# Minibinder variants against a PilZ domain-containing protein

The target was a PilZ domain-containing protein from Alphaproteobacteria.

Target sequence: MDTTPNRRGGRKPITGTGVIKLGLFKRMSCEIRDVSPGGARIVTPEGTDLPERFVMRMPHFKTARTCIRRWQSGSETGVEFENAVPVED

Starting minibinder: SSKEEARDFEFVLRMQANPKSATEADFRRAARVFYKESIKKYGAKSYKEAGEIIRNKLSDSDRRDFIKLMDGREDEFFKVVDELAAEQAAQ

Folding the sequences together gives this model.
């Protein structure tokens, strides 16, 4: 049995295209490399200055999500979705 | 709110995908979205001021993006902004 993380097939370099809100009218496309209920790993052009908090439309969900930038490494950015974790009271 | 911001962005993207189908109600909704943004980013205090900012004070980059979003219907958008400004001033 393969030890790959995807049992249903081979690797795919891109899982979809996201659209990031950067300003009043400004938006930017990005590549979605990995997505989960709580977050995503995205690729943007090198040198992109992403805000700490931004709204992104993704094909994986029916509505845009508010994203919190958690880490950046080269052209990759890891985000956590605001309110994706169950509220524990 | 975060949910409101996400819904507003989703609406704008849907409008961009089908600009020729936009109704007067769609332009009124867009004008309200951009008014809220103008308060936050430029300190606009009214629809009149927001309209002036969008007409006259956008950077070249923001101007190009706005023109692309409106897809040749800028006059219809500004008519709606002016109507909302008049409604606001009458209250």
């Amino acid at each position: 049995m393969d030890t790959t993380p995807n049992r249903r097939g081979g690797r795919k370099p891109i899982t979809g295209t996201g659209v990031i809100k950067l300003g009043l009218f400004k938006r930017m496309s990005c590549e979605i490399r990995d997505v989960s209920p709580g977050g995503a790993r995205i690729v943007t052009p090198e040198g992109t200055d992403l805000p700490e908090r931004f709204v992104m439309r993704m094909p994986h969900f029916k509505t845009a999500r508010t994203c919190i930038r958690r880490w950046q490494s080269g052209s990759e950015t890891g985000v956590e979705f605001e309110n994706a974790v169950p509220v524990e009271d | 709110s975060s949910k409101e911001e996400a819904r507003d962005f989703e609406f704008v993207l849907r409008m961009q995908a089908n600009p020729k189908s936009a109704t007067e109600a769609d332009f009124r909704r867009a004008a309200r979205v951009f008014y809220k943004e103008s308060i936050k980013k430029y300190g606009a205090k009214s629809y009149k001021e927001a309209g002036e900012i969008i007409r006259n004070k956008l950077s070249d980059s923001d101007r190009r993006d706005f023109i692309k979003l409106m897809d040749g219907r800028e006059d219809e958008f500004f008519k709606v902004v002016d109507e909302l400004a008049a409604e606001q001033a009458a209250q």

All structures and outcomes described here were predicted computationally, and none was tested by experiment.

## Around the target's F25 loop

The first step made the edits E37I and F66Y in the binder and came out behind the starting design in the prediction. Binder E37, on helix 2, had formed a salt bridge with target K21 and leaned on target L24, while binder F66, on helix 4, had rested against target F25. The variant could not be placed reliably, so its contacts were unknown. Losing the charge pair or adding a hydroxyl to a greasy site could each have been responsible. The starting design remained the template, the best design so far and the basis for the next edits.

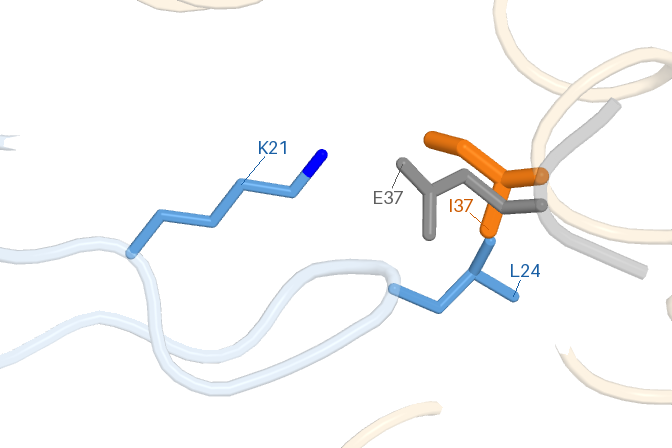
Binder edit E37I near target K21 and L24, with the old side chain in gray, the new one in orange and target residues in blue. These views use one predicted model apiece and draw its polar contacts as dashes; the discussion ignores those that don't recur across predictions.

K41L with D65Y was favored by the calculation. Binder K41 had made no steady contact, whereas leucine reached target L24. Binder D65 had touched only target F25, but tyrosine lay along target F25, K26 and R27 and hydrogen-bonded to the R27 backbone. Nearby, binder S61 met target K26, and binder D62 gained packing and a backbone hydrogen bond with target L24, which binder E37 no longer touched. Fuller coverage of the loop probably helped, though the credit could not be divided. Both edits entered the template.

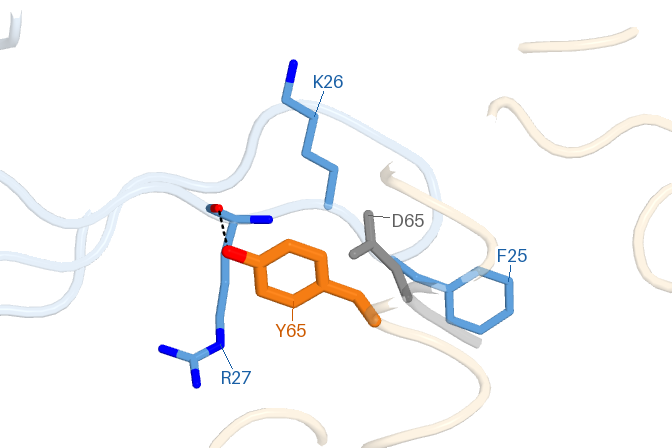
Binder edit D65Y beside target F25, K26 and R27.

The pair D62M and Y65W was predicted to be very harmful. In the template, binder D62 had nestled against target G23, L24 and F25, hydrogen-bonding to the backbone of L24, F25 and K26. A carboxylate suits a turn with exposed backbone amides, and methionine is a poor substitute there. Tryptophan may also have been too bulky for the tyrosine's place, but there was no dependable complex in which to check either idea.

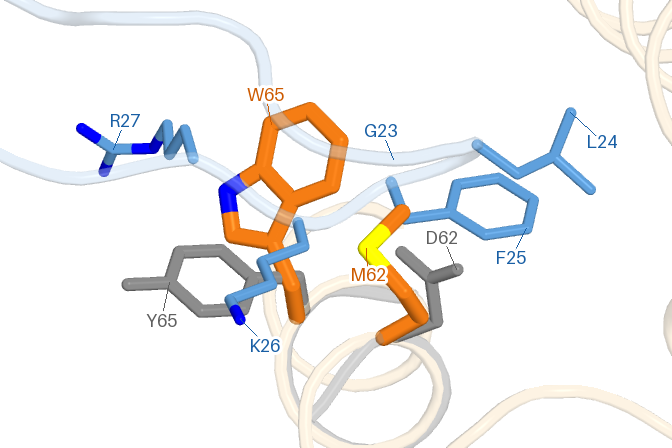
Binder edits D62M and Y65W, superimposed on the template's pose, with target G23 through R27.

L13E together with D62R fell far behind the template in the prediction. Binder L13, on helix 1, had lain against target R57, so glutamate might have seemed a reasonable partner, yet no convincing arrangement emerged. Arginine at binder position 62 would have replaced a compact hydrogen-bond acceptor with a long donor, a plausible mismatch for the loop's backbone. Neither edit was kept.

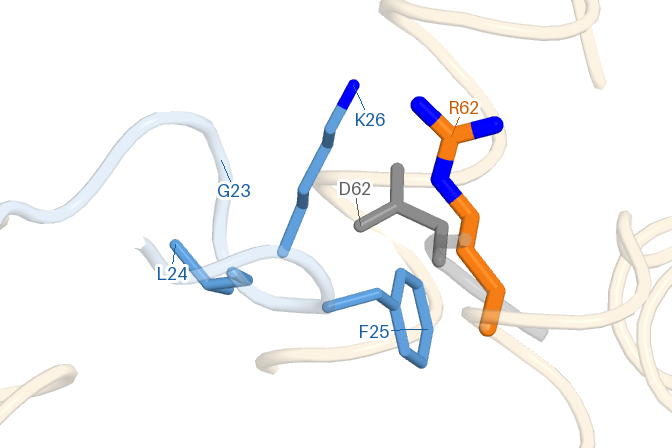
Binder edit D62R with target G23, L24, F25 and K26.

## The target's strands and neighboring loops

The calculation strongly disfavored Q16F combined with E37I. Binder Q16 had hydrogen-bonded to target R27, and binder E37 had paired with target K21. Both replacements were nonpolar, and the binder's placement became uncertain. The likely lesson was that these basic strand residues preferred polar partners, although E37I was never tried alone.

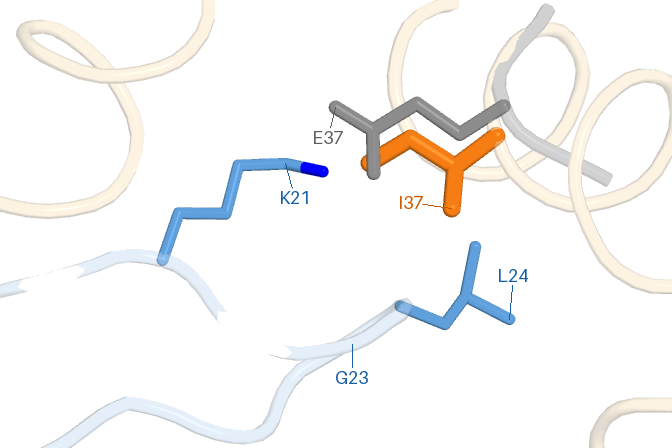
Binder edit E37I, overlaid on the template's pose, near target K21, G23 and L24.

Next came E10A and Y65D, which were predicted to be severely harmful. Binder E10 had made a salt bridge with target R57, touched target T63 and A64, and hydrogen-bonded to the A64 backbone. Alanine could supply little of that, while aspartate lacked the tyrosine's reach along target K26 and R27. Weakening two separate patches at once may explain why the model found no trustworthy docking.

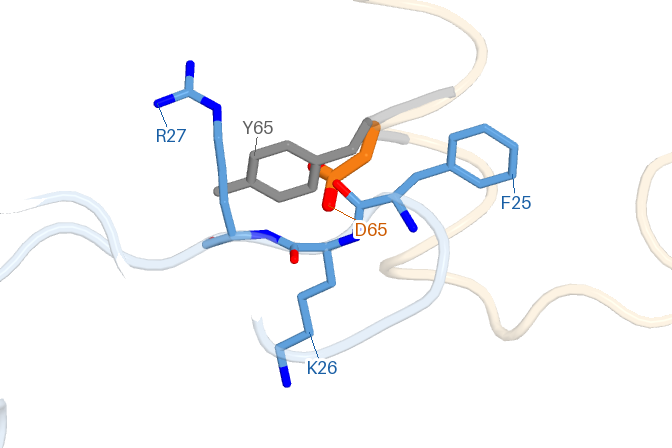
Binder edit Y65D, placed on the template's pose, with target F25, K26 and R27.

A6M with F34W came out far behind in the prediction. Binder A6 had sat against target A64, and binder F34 against target F25. Both edits enlarged a side chain already in contact, so crowding was a reasonable guess, but the modelled complex was too uncertain to locate any clash.

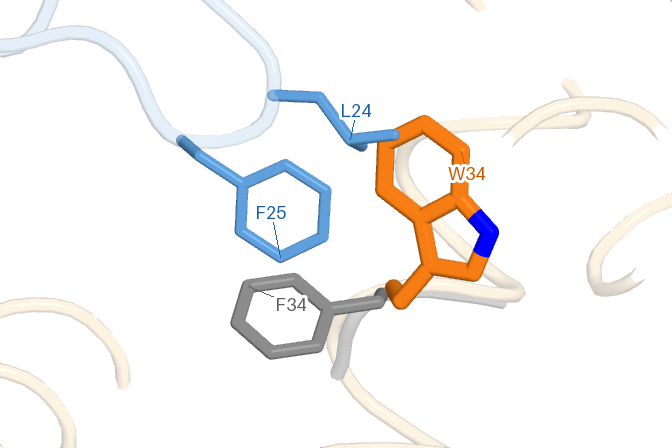
Binder edit F34W, superimposed on the template's pose, beside target L24 and F25.

E10L and Y65D together were disfavored by the calculation. Leucine preserved the packing with target R57, T63 and A64 but lost the salt bridge and backbone hydrogen bond. Binder D65 touched only target F25. Binder S61 let go of target K26 and binder D62 of target L24, while binder E37 returned to L24. This variant differed from the E10A and Y65D variant only at position 10, and its milder setback suggested that leucine's bulk retained something useful that alanine lacked.

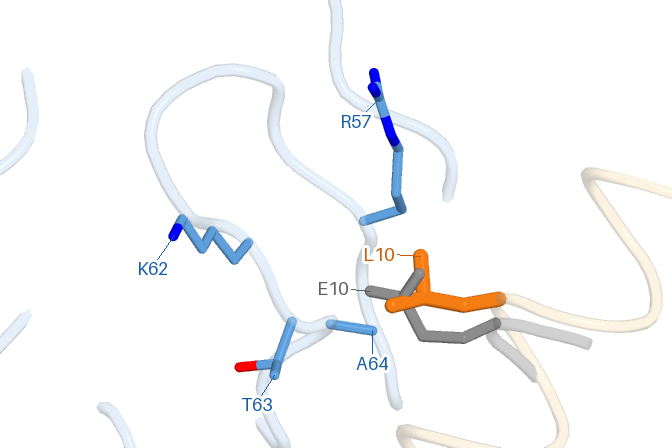
Binder edit E10L among target R57, K62, T63 and A64.

## The pocket for F25 and the face of helix 1

The step carrying K3E and F34I was predicted to be harmless, ranking about level with the template. Binder position 3 had no steady contact with either charge, and isoleucine at position 34 still met target F25. An aromatic ring therefore seemed unnecessary at 34, where a smaller hydrophobic group could serve. With no gain, the edits were not carried forward.

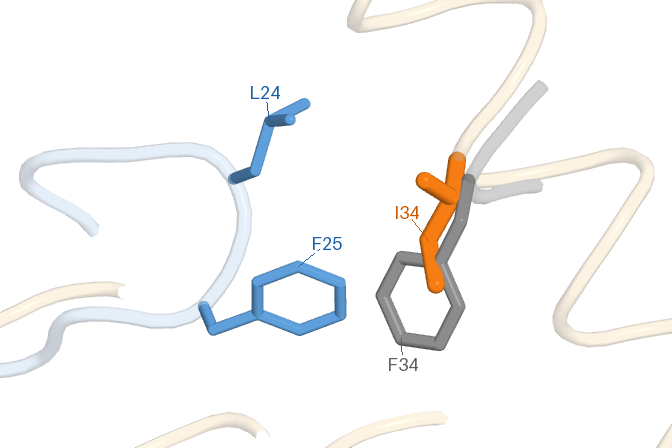
Binder edit F34I next to target L24 and F25.

Combining E5G with F66R put the design far behind in the prediction. Binder E5 had only grazed target V55, whereas binder F66 belonged to the hydrophobic cluster around target F25. Arginine would have brought charge into that cluster, and glycine may have loosened helix 1. Either could account for the lack of a well-defined complex.

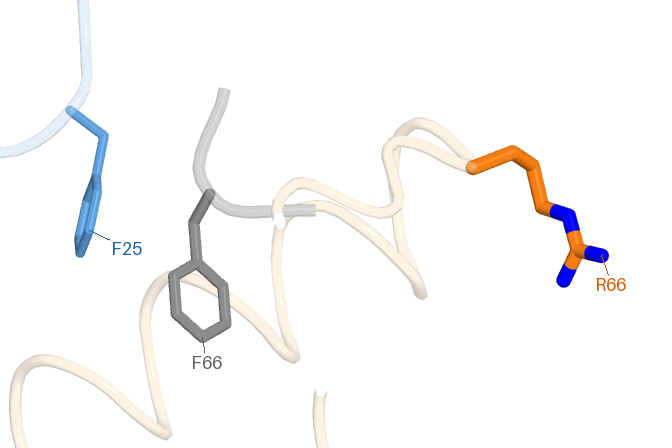
Binder edit F66R, overlaid on the template's pose, with target F25.

F9M and F34R were heavily disfavored by the calculation. The ring of binder F9 had covered target V19, K21, V55 and M56, and binder F34 had bordered target F25. The variant gave no credible placement. Since isoleucine had been tolerated at 34, a charge beside F25 was a natural suspect, but the flexible methionine could not be cleared.

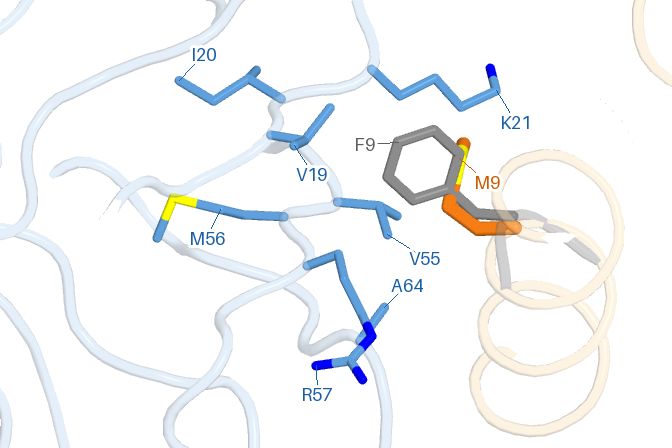
Binder edit F9M, placed on the template's pose, with target residues including V19, K21, V55, M56 and R57.

K20G paired with Y65D was predicted to be harmful. Binder position 20, in a loop, made no steady contact before or after. Aspartate at 65 kept target F25 but gave up target K26 and R27. Binder I54 also lost target F25, binder S61 lost target K26, and binder D62 lost its hydrogen bond to target L24, although binder E37 regained that leucine. These losses pointed to the tyrosine's value in this pose, without excluding an effect of glycine on the binder's own loop.

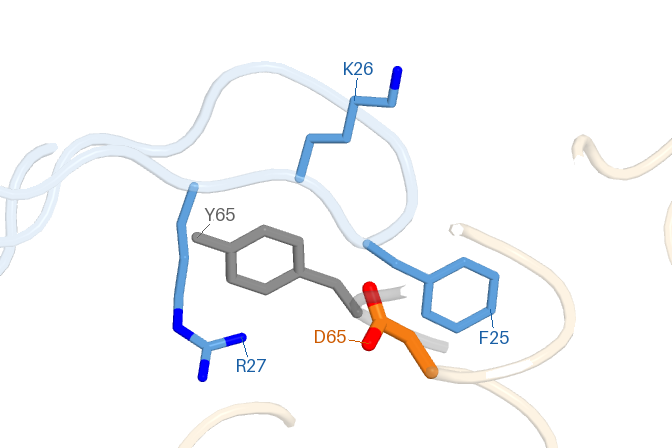
Binder edit Y65D alongside target F25, K26 and R27.

## Helix 1 across target V19, R27 and R57

F9I with Y65D came out ahead in the prediction. The binder shifted on the target, with I9 contacting target V19 and R57 and D65 now resting on target K26. Binder E5 gained a salt bridge with target K21, binder A6 reached target T63, and binder V12 met target R27, while binder E10 released target T63 and A64. Y65D had accompanied setbacks in its other pairings, so the smaller side chain at 9 plausibly allowed a new seating in which tyrosine was dispensable. The template took both edits and retained L41.

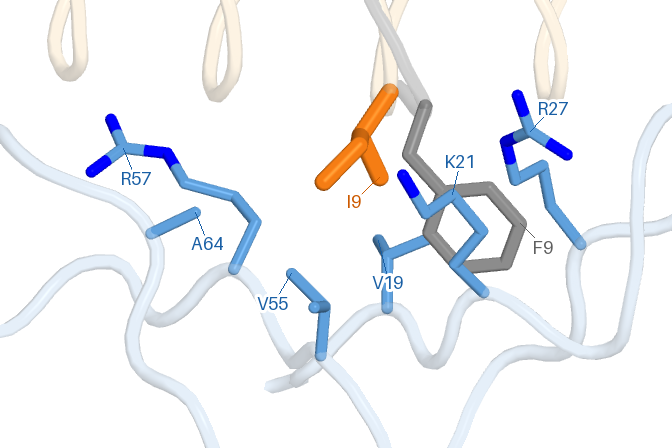
Binder edit F9I, with the old binder superimposed on the new pose, near target V19, K21, R27, V55, R57 and A64.

The calculation favored L13F with L41I. Binder L13 had touched target V19 and R27, and phenylalanine kept both while extending to target S29. Isoleucine at 41 lost the leucine's contact with target L24, and binder Q16 stopped touching target K26. A broad ring suits a strand surface lined by valine and the stem of an arginine, making F13 the likelier contributor, though it was not isolated. Both edits were carried forward.

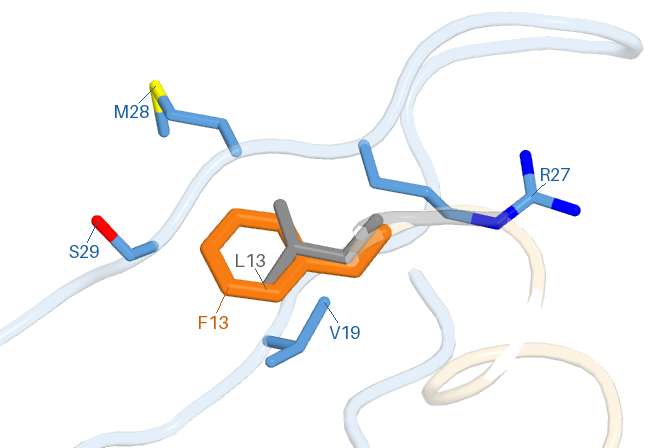
Binder edit L13F with target V19, R27, M28 and S29.

E10A and F13L were predicted to be very harmful. Alanine lost the packing and salt bridge with target R57. Leucine left target V19, R27 and S29 and merely brushed target L22 and D49, while binder E5 and A6 lost target A64, and A6 also lost target T63. Helix 1 appeared to have slipped from its site, perhaps for want of an acidic partner for R57.

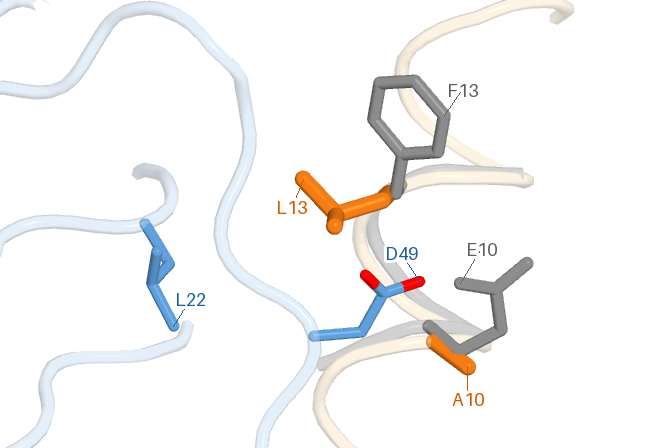
Binder edits F13L and E10A, with the old binder superimposed on the new pose and target L22 and D49 drawn.

I9D with F13L came out about even with the template in the prediction. Aspartate traded the isoleucine's packing for salt bridges with target R27 and R57, and leucine lay against target V19, R27 and M28. Binder S2 gained a hydrogen bond to the backbone of target K62, and binder Q16 and I41 met target K26 and L24, respectively. Binder K3, E5 and A6 lost packing along the target's K62 to A64 loop. The new charge pairs may have offset the losses, and leucine at 13 was evidently tolerable in this setting. The template stayed unchanged.

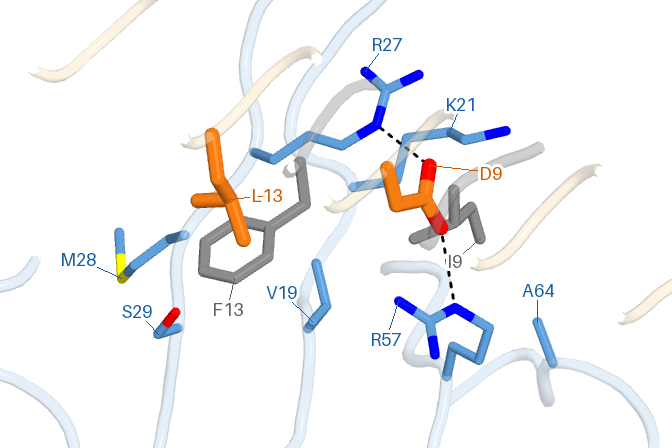
Binder edits I9D and F13L among target residues including V19, R27, M28, S29 and R57.

## The interface as a whole

The best design was the one produced by the L13F and L41I step. It differed from the start by F9I, L13F and K41I, with position 65 back at aspartate, and came out far ahead of the start, with a confidently predicted interface.

Best design: SSKEEARDIEFVFRMQANPKSATEADFRRAARVFYKESIKIYGAKSYKEAGEIIRNKLSDSDRRDFIKLMDGREDEFFKVVDELAAEQAAQ

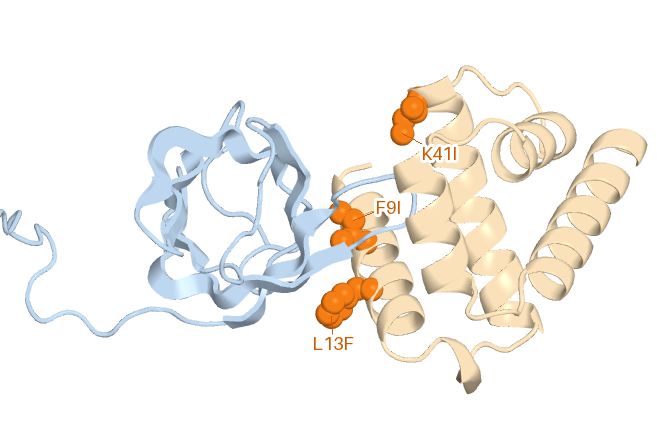
The whole final complex, with the target in pale blue, the binder in pale orange and side chains that differ from the start as orange spheres.

The predictions favored a hydrophobic pocket for target F25, built from binder F34, I54, L58, F66 and L69, with D62 alongside and D65 against target K26. Isoleucine was tolerated at 34, and tyrosine at 65 appeared useful in the earlier pose. Across the strands, they favored binder I9 and F13 over target V19, V12 and Q16 against target R27, and a small A6 beside target T63 and A64. Acidic binder residues matched the target's basic ones: E5 and E37 with K21, and E10 with R57. Aspartate at 9 offered a comparable alternative when paired with L13.

The predictions disfavored variants that put arginine or larger aromatics into the F25 pocket, replaced binder D62, or exchanged binder E10, Q16 or E37 for nonpolar residues. Because those edits came in pairs, each warning remained an inference. Overall, the calculation preferred a snug, nonpolar cradle for the target's exposed phenylalanine, and a helix that combined hydrophobic packing with acidic partners for the nearby lysine and arginines.